# A minibinder for a PHP domain-containing protein

The target was a PHP domain-containing protein from Bacillota.

Target sequence: MKLFADYHTHTLYSHGKGRVEDNVKAALKRGLEEVAITDHGPANPFVGIRGLKVLRKIKEEIYNCQKKYPSIKILLGLEANVITISGKLDISPRYIRELDLLLVGLHPGVIPGDSKSLINLTFKNWGSYFSQIIRKQVRFTNTLALINAVKRYPAHIVVHPGLKLSIDTPQLARICALRGVALEINSSHGEKTREYLKAALPGEVKFVINSDAHSPKEVGELEAGLDLAHSLGLEKERIINAR

Starting binder: MKLTKKEAYAMAALMAFYAKRYKDTMTPSTLEEFIELIKLFARSGGFSEEEIKKLVEKFKRKIN

Modelled complex:
Amino acid sequence: MKLFADYHTHTLYSHGKGRVEDNVKAALKRGLEEVAITDHGPANPFVGIRGLKVLRKIKEEIYNCQKKYPSIKILLGLEANVITISGKLDISPRYIRELDLLLVGLHPGVIPGDSKSLINLTFKNWGSYFSQIIRKQVRFTNTLALINAVKRYPAHIVVHPGLKLSIDTPQLARICALRGVALEINSSHGEKTREYLKAALPGEVKFVINSDAHSPKEVGELEAGLDLAHSLGLEKERIINAR
Amino acid sequence: MKLTKKEAYAMAALMAFYAKRYKDTMTPSTLEEFIELIKLFARSGGFSEEEIKKLVEKFKRKIN
């Protein structure tokens, strides 16, 4: 199978090392038909975009790049953060309407929307590495937060779920299938995602193979994700960016 | 994984720093969850029960 798109890349607007144009040129060099600019949402205090207004600056850069490089489709997106157990994201509906792609992730380092979410989504997730009781508790709340976000928002992709967080992957996969949301196969993490993918394979959920590039040279580096998909017998019809 | 005493102390301080921004909406039940988690980090870091008591008291003062 051939992968024609990379839907998960970062720029200098969050903590990637390249400009929008640098990522676009790298995607062209790799022969991709589509590339998405999907910087971290603003709730990440260290690396997130400095407010949602930044999305309009990125949109202008995409517009200029699209004129300069008409042979590749350049998509505006965001790697939005789940900030509450109830599934709220760090992007408002006004800005969601400006996106081509909405990526959803659960990252323990973001600023949560309330104190219950602070303890359950941030500090208990860190505590789960040395307590099986905590690990079971966060499995429930992490899964609920992601499912609620997928139900509440027009999400396209859930990014690297289960990588560093305990989740009920079969349950998340079932809801994503019902909602038409793809689960990410993250090439930057490669083999580390095998057990999560094995748990997600049963059923009807679709997948997407992305780079999670933080530098232009990483854009379109999809081989680790593709190799993992092949080793698990995943057919191209279940991969939204495969032909 | 095991924490050092320094790491456990730093985690408790970080918890106090972030928890303070929610103090006006924090329920007594949620505060108890923070305290129990601080105790868990401290025990992992090798704190004695007397040291844990002092750490919890410091946390409570910092979030006021």

All structures and binding outcomes were predicted by a model that scored the interface; none was measured.

## The binder's second helix

The first mutant carried the binder swaps L37N and S44T. L37 had rested against target I119, F123 and K124, and S44 against target F130. Predicted binding was greatly reduced, and the start remained the working design. The model could not place the mutant reliably. A polar asparagine probably suited the greasy surface of I119 and F123 poorly, although T44 may have contributed.

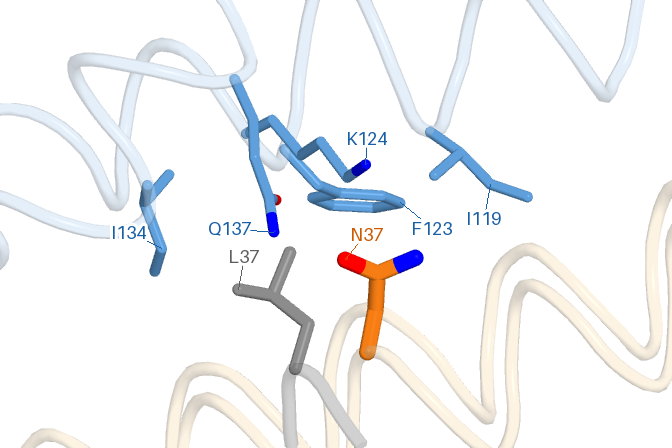
Binder swap L37N, with the old side chain gray, the new one orange, and target I119, F123, K124, I134 and Q137 blue. Here and below, any dashes link polar atoms that lie close in one sampled model; the discussion ignores those that don't recur across predictions.

F34E and F41M replaced binder rings that had touched target L118 and I119, and target G127 and F130, respectively. The mutant was inferior by the score, and its position on the target was uncertain. Burying a glutamate beside aliphatic side chains would cost it its surrounding water, a plausible penalty that could not be separated from the effect of F41M.

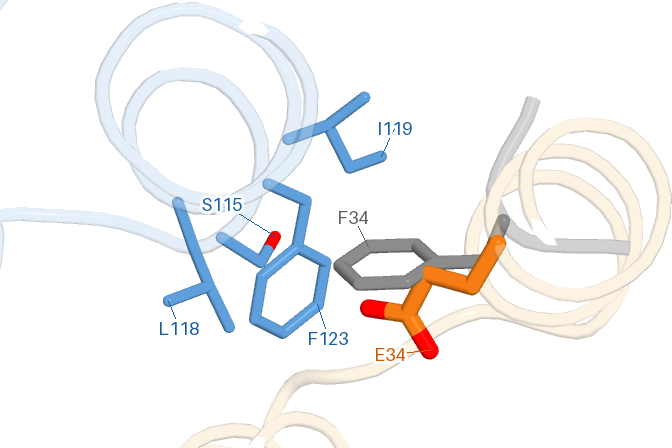
Binder swap F34E beside target S115, L118, I119 and F123.

Next came M1S and L40F. Binder M1 had only grazed target Y129 and F130, whereas L40 lay against F130 and I134. The predicted effect was positive, and both swaps entered the working design. S1 stayed peripheral, and F40 met target S131 and I134. Elsewhere, binder Y22 settled against target P112, while binder T25 gained contact with target D114 and a backbone hydrogen bond to S115. The larger ring may have adjusted how the binder sat, but neither swap was tested alone.

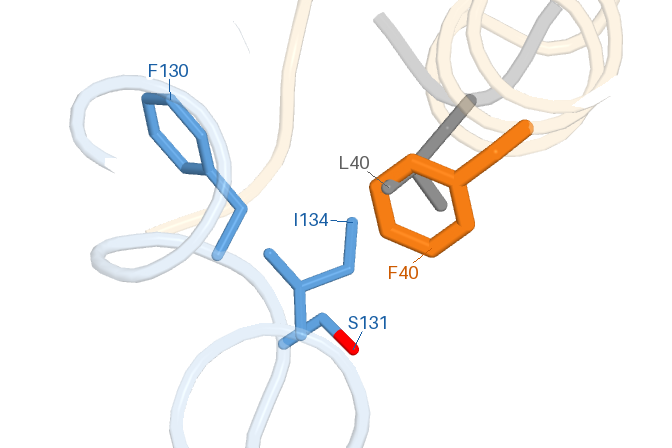
Binder swap L40F beside target F130, S131 and I134.

## The first helix and the target loop around P112

L14M and Y22F altered the binder's first helix. L14 had touched target F123; Y22 had hydrogen-bonded to the backbone of target P112 and lain against P112, D114, S115 and L118. Predicted binding was reduced, and the pair was dropped. M14 reached target W126 as well as F123, while F22, lacking the hydroxyl, lost the hydrogen bond but added target G113. These contacts did not reveal which swap was responsible.

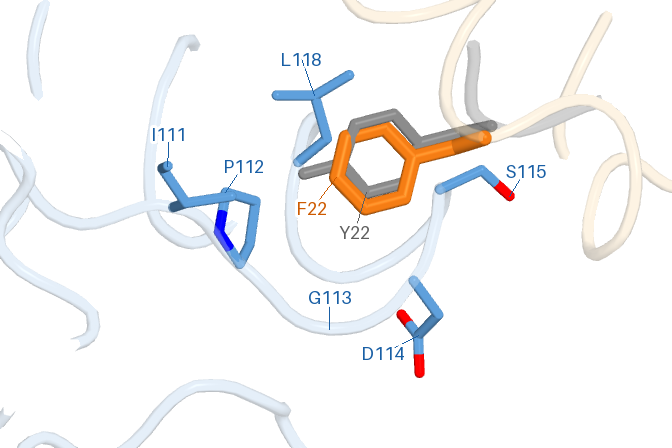
Binder swap Y22F beside target I111 through S115 and L118.

Another mutant paired L3Q with Y22F. Binder L3, in a loop, had touched target F130, and Y22 had been bonded to the target's P112 loop. The predicted effect was strongly negative. Q3 still reached F130 and F22 still lay along the loop, but binder T25 lost its contact with target D114 and its hydrogen bonding to S115. Polar glutamine may also have been a poorer partner than leucine for the F130 ring.

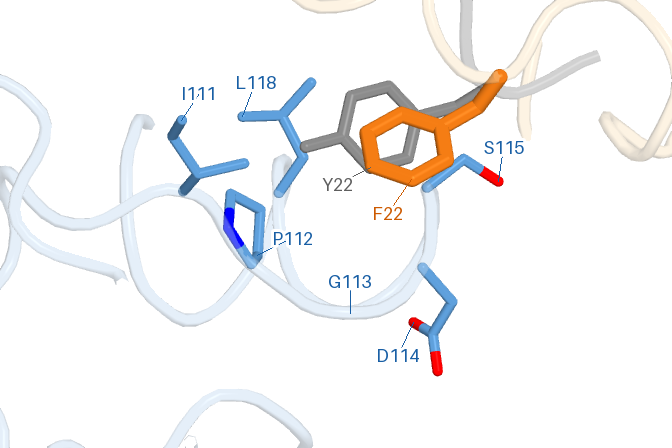
Binder swap Y22F near target P112, G113, D114, S115 and L118.

M11L and Y22H changed the same loop-bound tyrosine together with binder M11, which had touched target F123 and W126. By the score, this mutant was far inferior. L11 kept only W126. H22 preserved the hydrogen bond to target P112 but lost L118, so that bond alone was evidently insufficient. Binder Y18 gained target I111, and binder T30 left target S115. Thinner hydrophobic coverage was a possible cause.

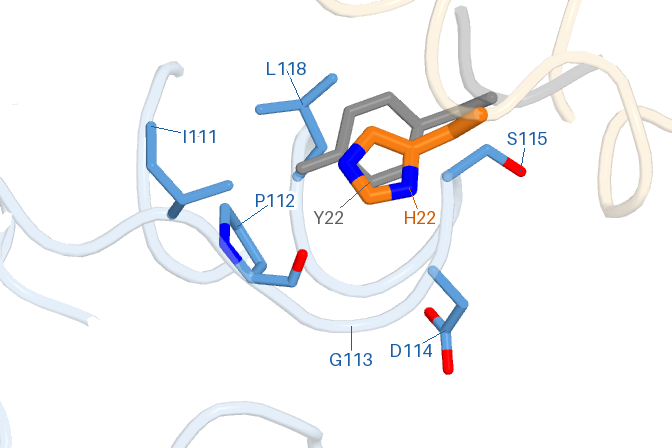
Binder swap Y22H beside target I111 through S115 and L118.

The same positions were then changed by M11Y and Y22F, again starting from methionine against target F123 and W126 and tyrosine against the P112 loop. Predicted binding improved, and both swaps were kept. Y11 touched W126, and F22 held the loop without the hydrogen bond. Binder L14 shifted from target F123 to W126, binder M15 also gained W126, and binder Y18 formed a hydrogen bond to the backbone of target G109, although binder T25 lost contacts with the loop. Since Y22F had accompanied earlier losses, Y11 plausibly helped by reseating the helix around W126, but it was not tested alone.

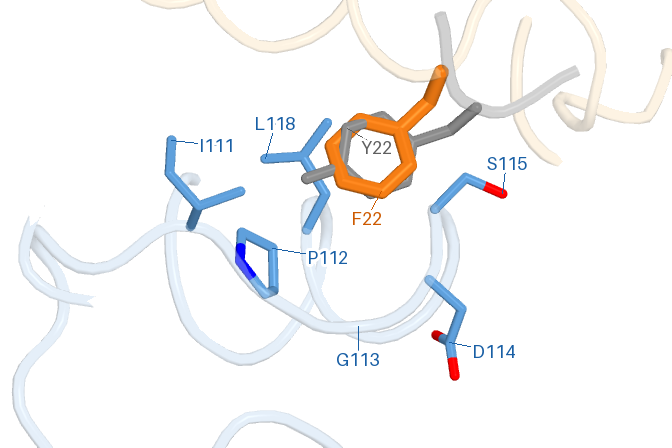
Binder swap Y22F with target I111, P112, D114, S115 and L118.

## The target's helical surface from I119 to F130

L3K and F41D introduced charges where binder L3 had touched target F130 and binder F41 had covered target W126, G127 and F130. The predicted effect was large and negative, and no dependable arrangement of the complex emerged. Glycine leaves room on a helix for a ring to lie close, and a short, charged aspartate probably filled that space at G127 badly. K3 may have added to the cost.

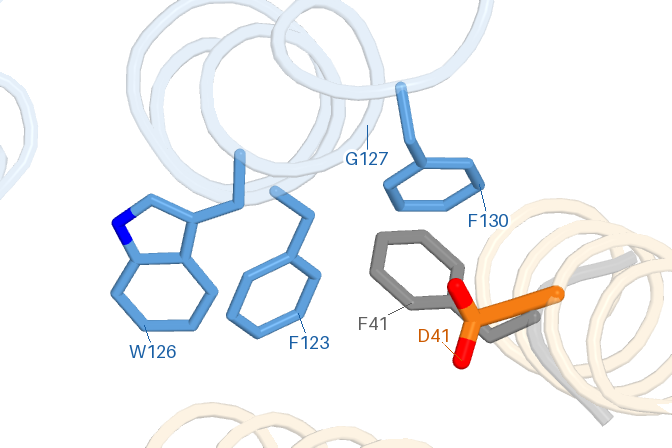
Binder swap F41D, overlaid on the earlier design's pose, beside target F123, W126, G127 and F130.

In the mutant with Y11I and L37E, the replaced binder tyrosine had touched target W126, and the leucine target I119 and K124. Predicted binding was sharply reduced, leaving the working design as it was. The new contacts could not be assigned with confidence. As with L37N, a polar group facing I119 was a likely liability, one that the nearby positive charge of K124 apparently did not offset. The loss of the Y11 ring could also have mattered.

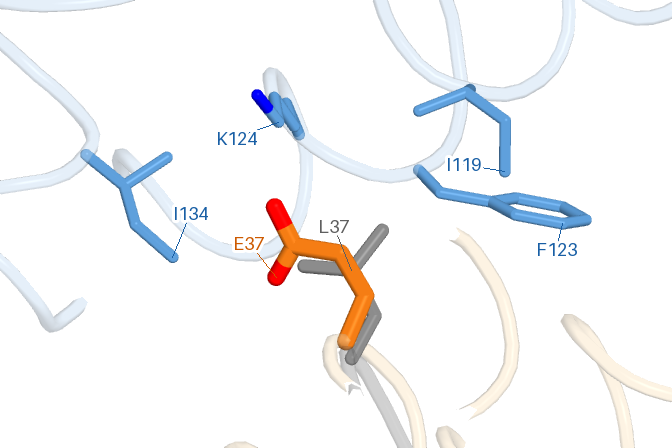
Binder swap L37E, overlaid on the earlier design's pose, beside target I119, F123, K124 and I134.

F34I and S44N followed in the binder's second helix. By this stage F34 lay against target F123, and S44 against target F130. The mutant was superior by the score and became the working design. I34 touched both I119 and F123 of the target, while N44 kept F130. Binder F22 gained target I111, and binder T30 and L37 gave up I119. A compact, branched side chain may have fitted between I119 and F123 better than a ring, though the gain belonged to the pair.

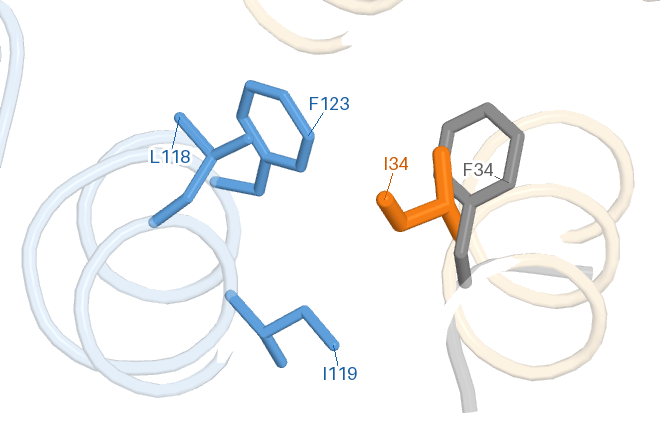
Binder swap F34I beside target L118, I119 and F123.

## The binder's aromatic side chains and their neighbours

Y18L was combined with M26Q. Binder Y18 had reached across target F46, G109, I111, L118, T122, F123 and W126 and hydrogen-bonded to the G109 backbone; binder M26 had merely brushed target S115. A large reduction in predicted binding followed. L18 retained only L118 and F123, and Q26 stayed marginal. Binder R21 lost target I111, although binder T30 regained target I119. Leucine, though hydrophobic, probably fell short because it lacked tyrosine's reach and hydroxyl.

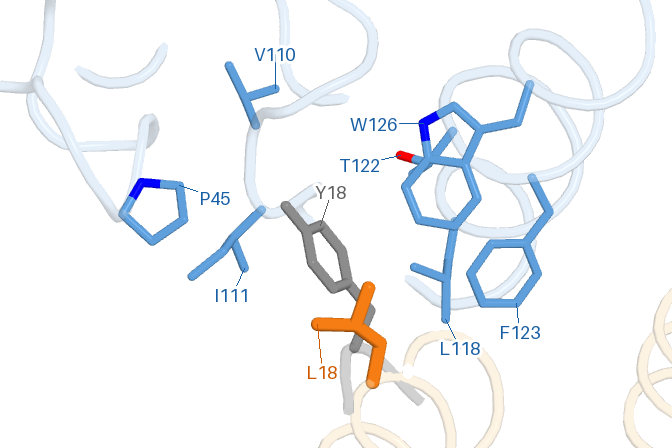
Binder swap Y18L beside target P45, V110, I111, L118, T122, F123 and W126.

Y11L and F41Y changed the binder residues lying against target W126 and, in the case of F41, also G127 and F130. Predicted binding was essentially unchanged, and the swaps were not carried forward. L11 touched W126 and F130. Y41 hydrogen-bonded to the backbone of target F123 and met G127, F130 and I134, while binder F40 lost F130. Gains and losses may have balanced, with a ring still occupying the space over G127.

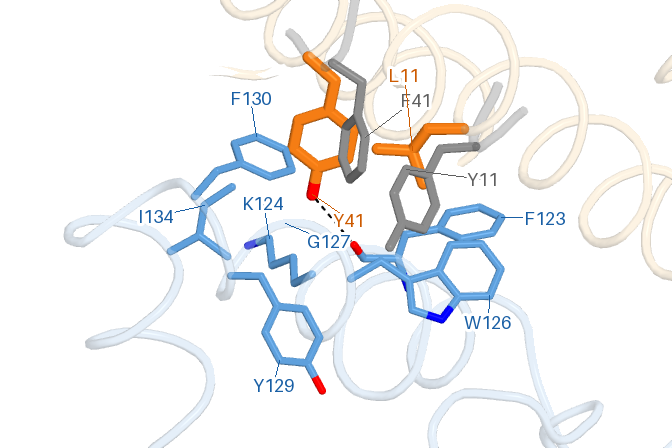
Binder swaps F41Y and Y11L beside target F123, W126, G127, F130 and I134.

L14V and F22S replaced binder L14, which had touched target W126, and binder F22, which had spanned target I111, P112, D114, S115 and L118. The score rated this mutant far inferior. V14 kept W126, but S22 made only glancing contact with L118. Binder M15, Y18 and R21 lost packing against target W126, G109 and I111, respectively. A new salt bridge from binder E33 to target K124 did not compensate. Serine was probably too small to support the first helix against the loop.

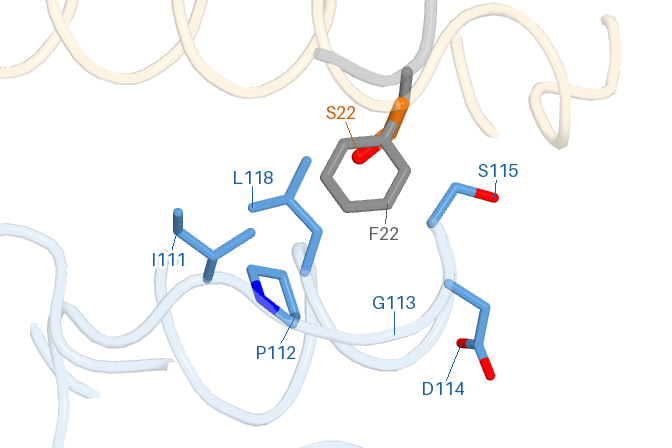
Binder swap F22S beside target I111 through S115 and L118.

Y11I and F41S returned to the binder rings that had shared target W126, with F41 also covering G127 and F130. The effect on predicted binding was strongly negative, and the model found no trustworthy placement. Methionine, aspartate and serine at binder position 41 had now all accompanied losses, whereas tyrosine was tolerated. This suggested a need for a ring, although Y11I had also appeared in an earlier loss.

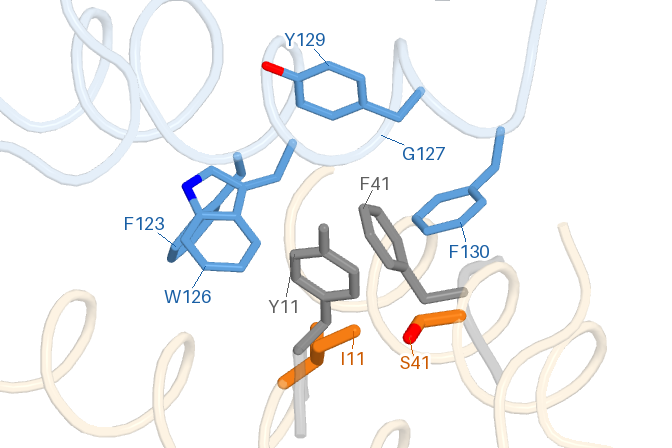
Binder swaps F41S and Y11I beside target F123, W126, G127, Y129 and F130.

F22E came with I34L. Binder F22 had lain along the target's P112 loop and L118, and binder I34 against target I119 and F123. Predicted binding was much reduced. E22 scarcely reached target D114, S115 and L118, L34 kept only F123, and binder Y18 lost target I111. Binder M26 gained target S115, and binder E33 formed a salt bridge with target K124. Glutamate removed a broad nonpolar face and put negative charge near D114, both likely penalties.

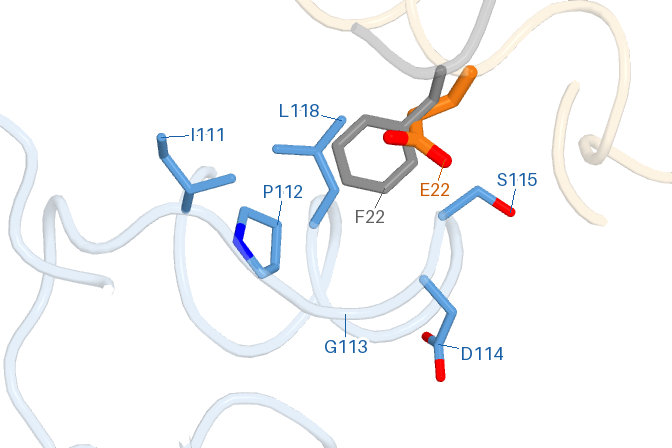
Binder swap F22E beside target I111 through S115 and L118.

Y18S and A19M changed adjacent binder residues. Y18 had stretched from target F46 and G109 across to F123 and W126, while A19 had hardly reached target L118 and F123. This mutant proved far inferior by the score. S18 kept only L118 and F123, and M19 lay against target S115, L118 and F123. Among other shifts, binder F22 moved off target I111 and P112 toward G113. Extra bulk next door apparently could not replace the tyrosine's ring and hydrogen bond.

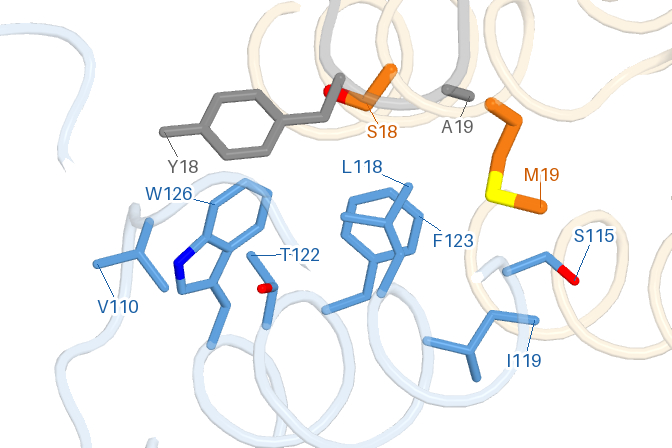
Binder swaps Y18S and A19M beside target V110, S115, L118, I119, T122, F123 and W126.

## The whole interface

The best design carried M1S, M11Y, Y22F, F34I, L40F and S44N. Its predicted binding was greatly improved over the start, and its interface was modelled with confidence.

Final binder: SKLTKKEAYAYAALMAFYAKRFKDTMTPSTLEEIIELIKFFARNGGFSEEEIKKLVEKFKRKIN

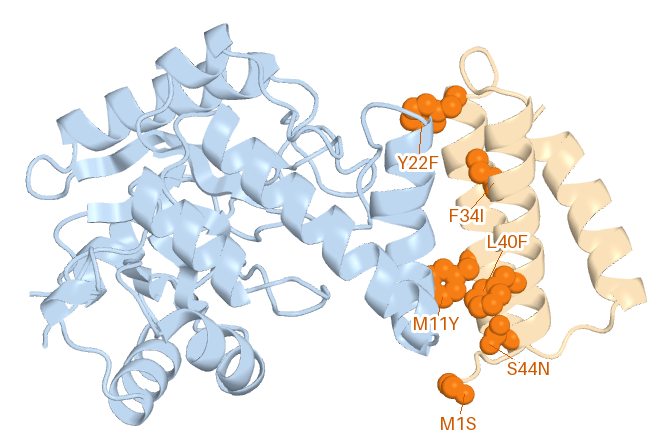
The final complex, with the target pale blue, the binder pale orange and side chains that differ from the start as orange spheres.

The predictions favored a broad hydrophobic face covering the target from its P112 loop to I134, although the paired swaps made each positional preference an inference. On the binder's first helix, they favored tyrosine at 18, for its reach and its bond to target G109, and phenylalanine at 22 against the loop, in company with tyrosine at 11. Binder Y11, L14 and M15 together covered target W126.

On the binder's second helix, they favored isoleucine at 34 and leucine at 37 around target F123, phenylalanine at 40 against target I134, and phenylalanine or tyrosine at 41 over target G127. Polar residues were accepted at peripheral binder positions 1 and 44. The changes to avoid were shrinking the rings at 18, 22 and 41 and placing polar or charged side chains at 22, 34, 37 or 41. A salt bridge gained elsewhere did not restore predicted binding once that hydrophobic cover was lost.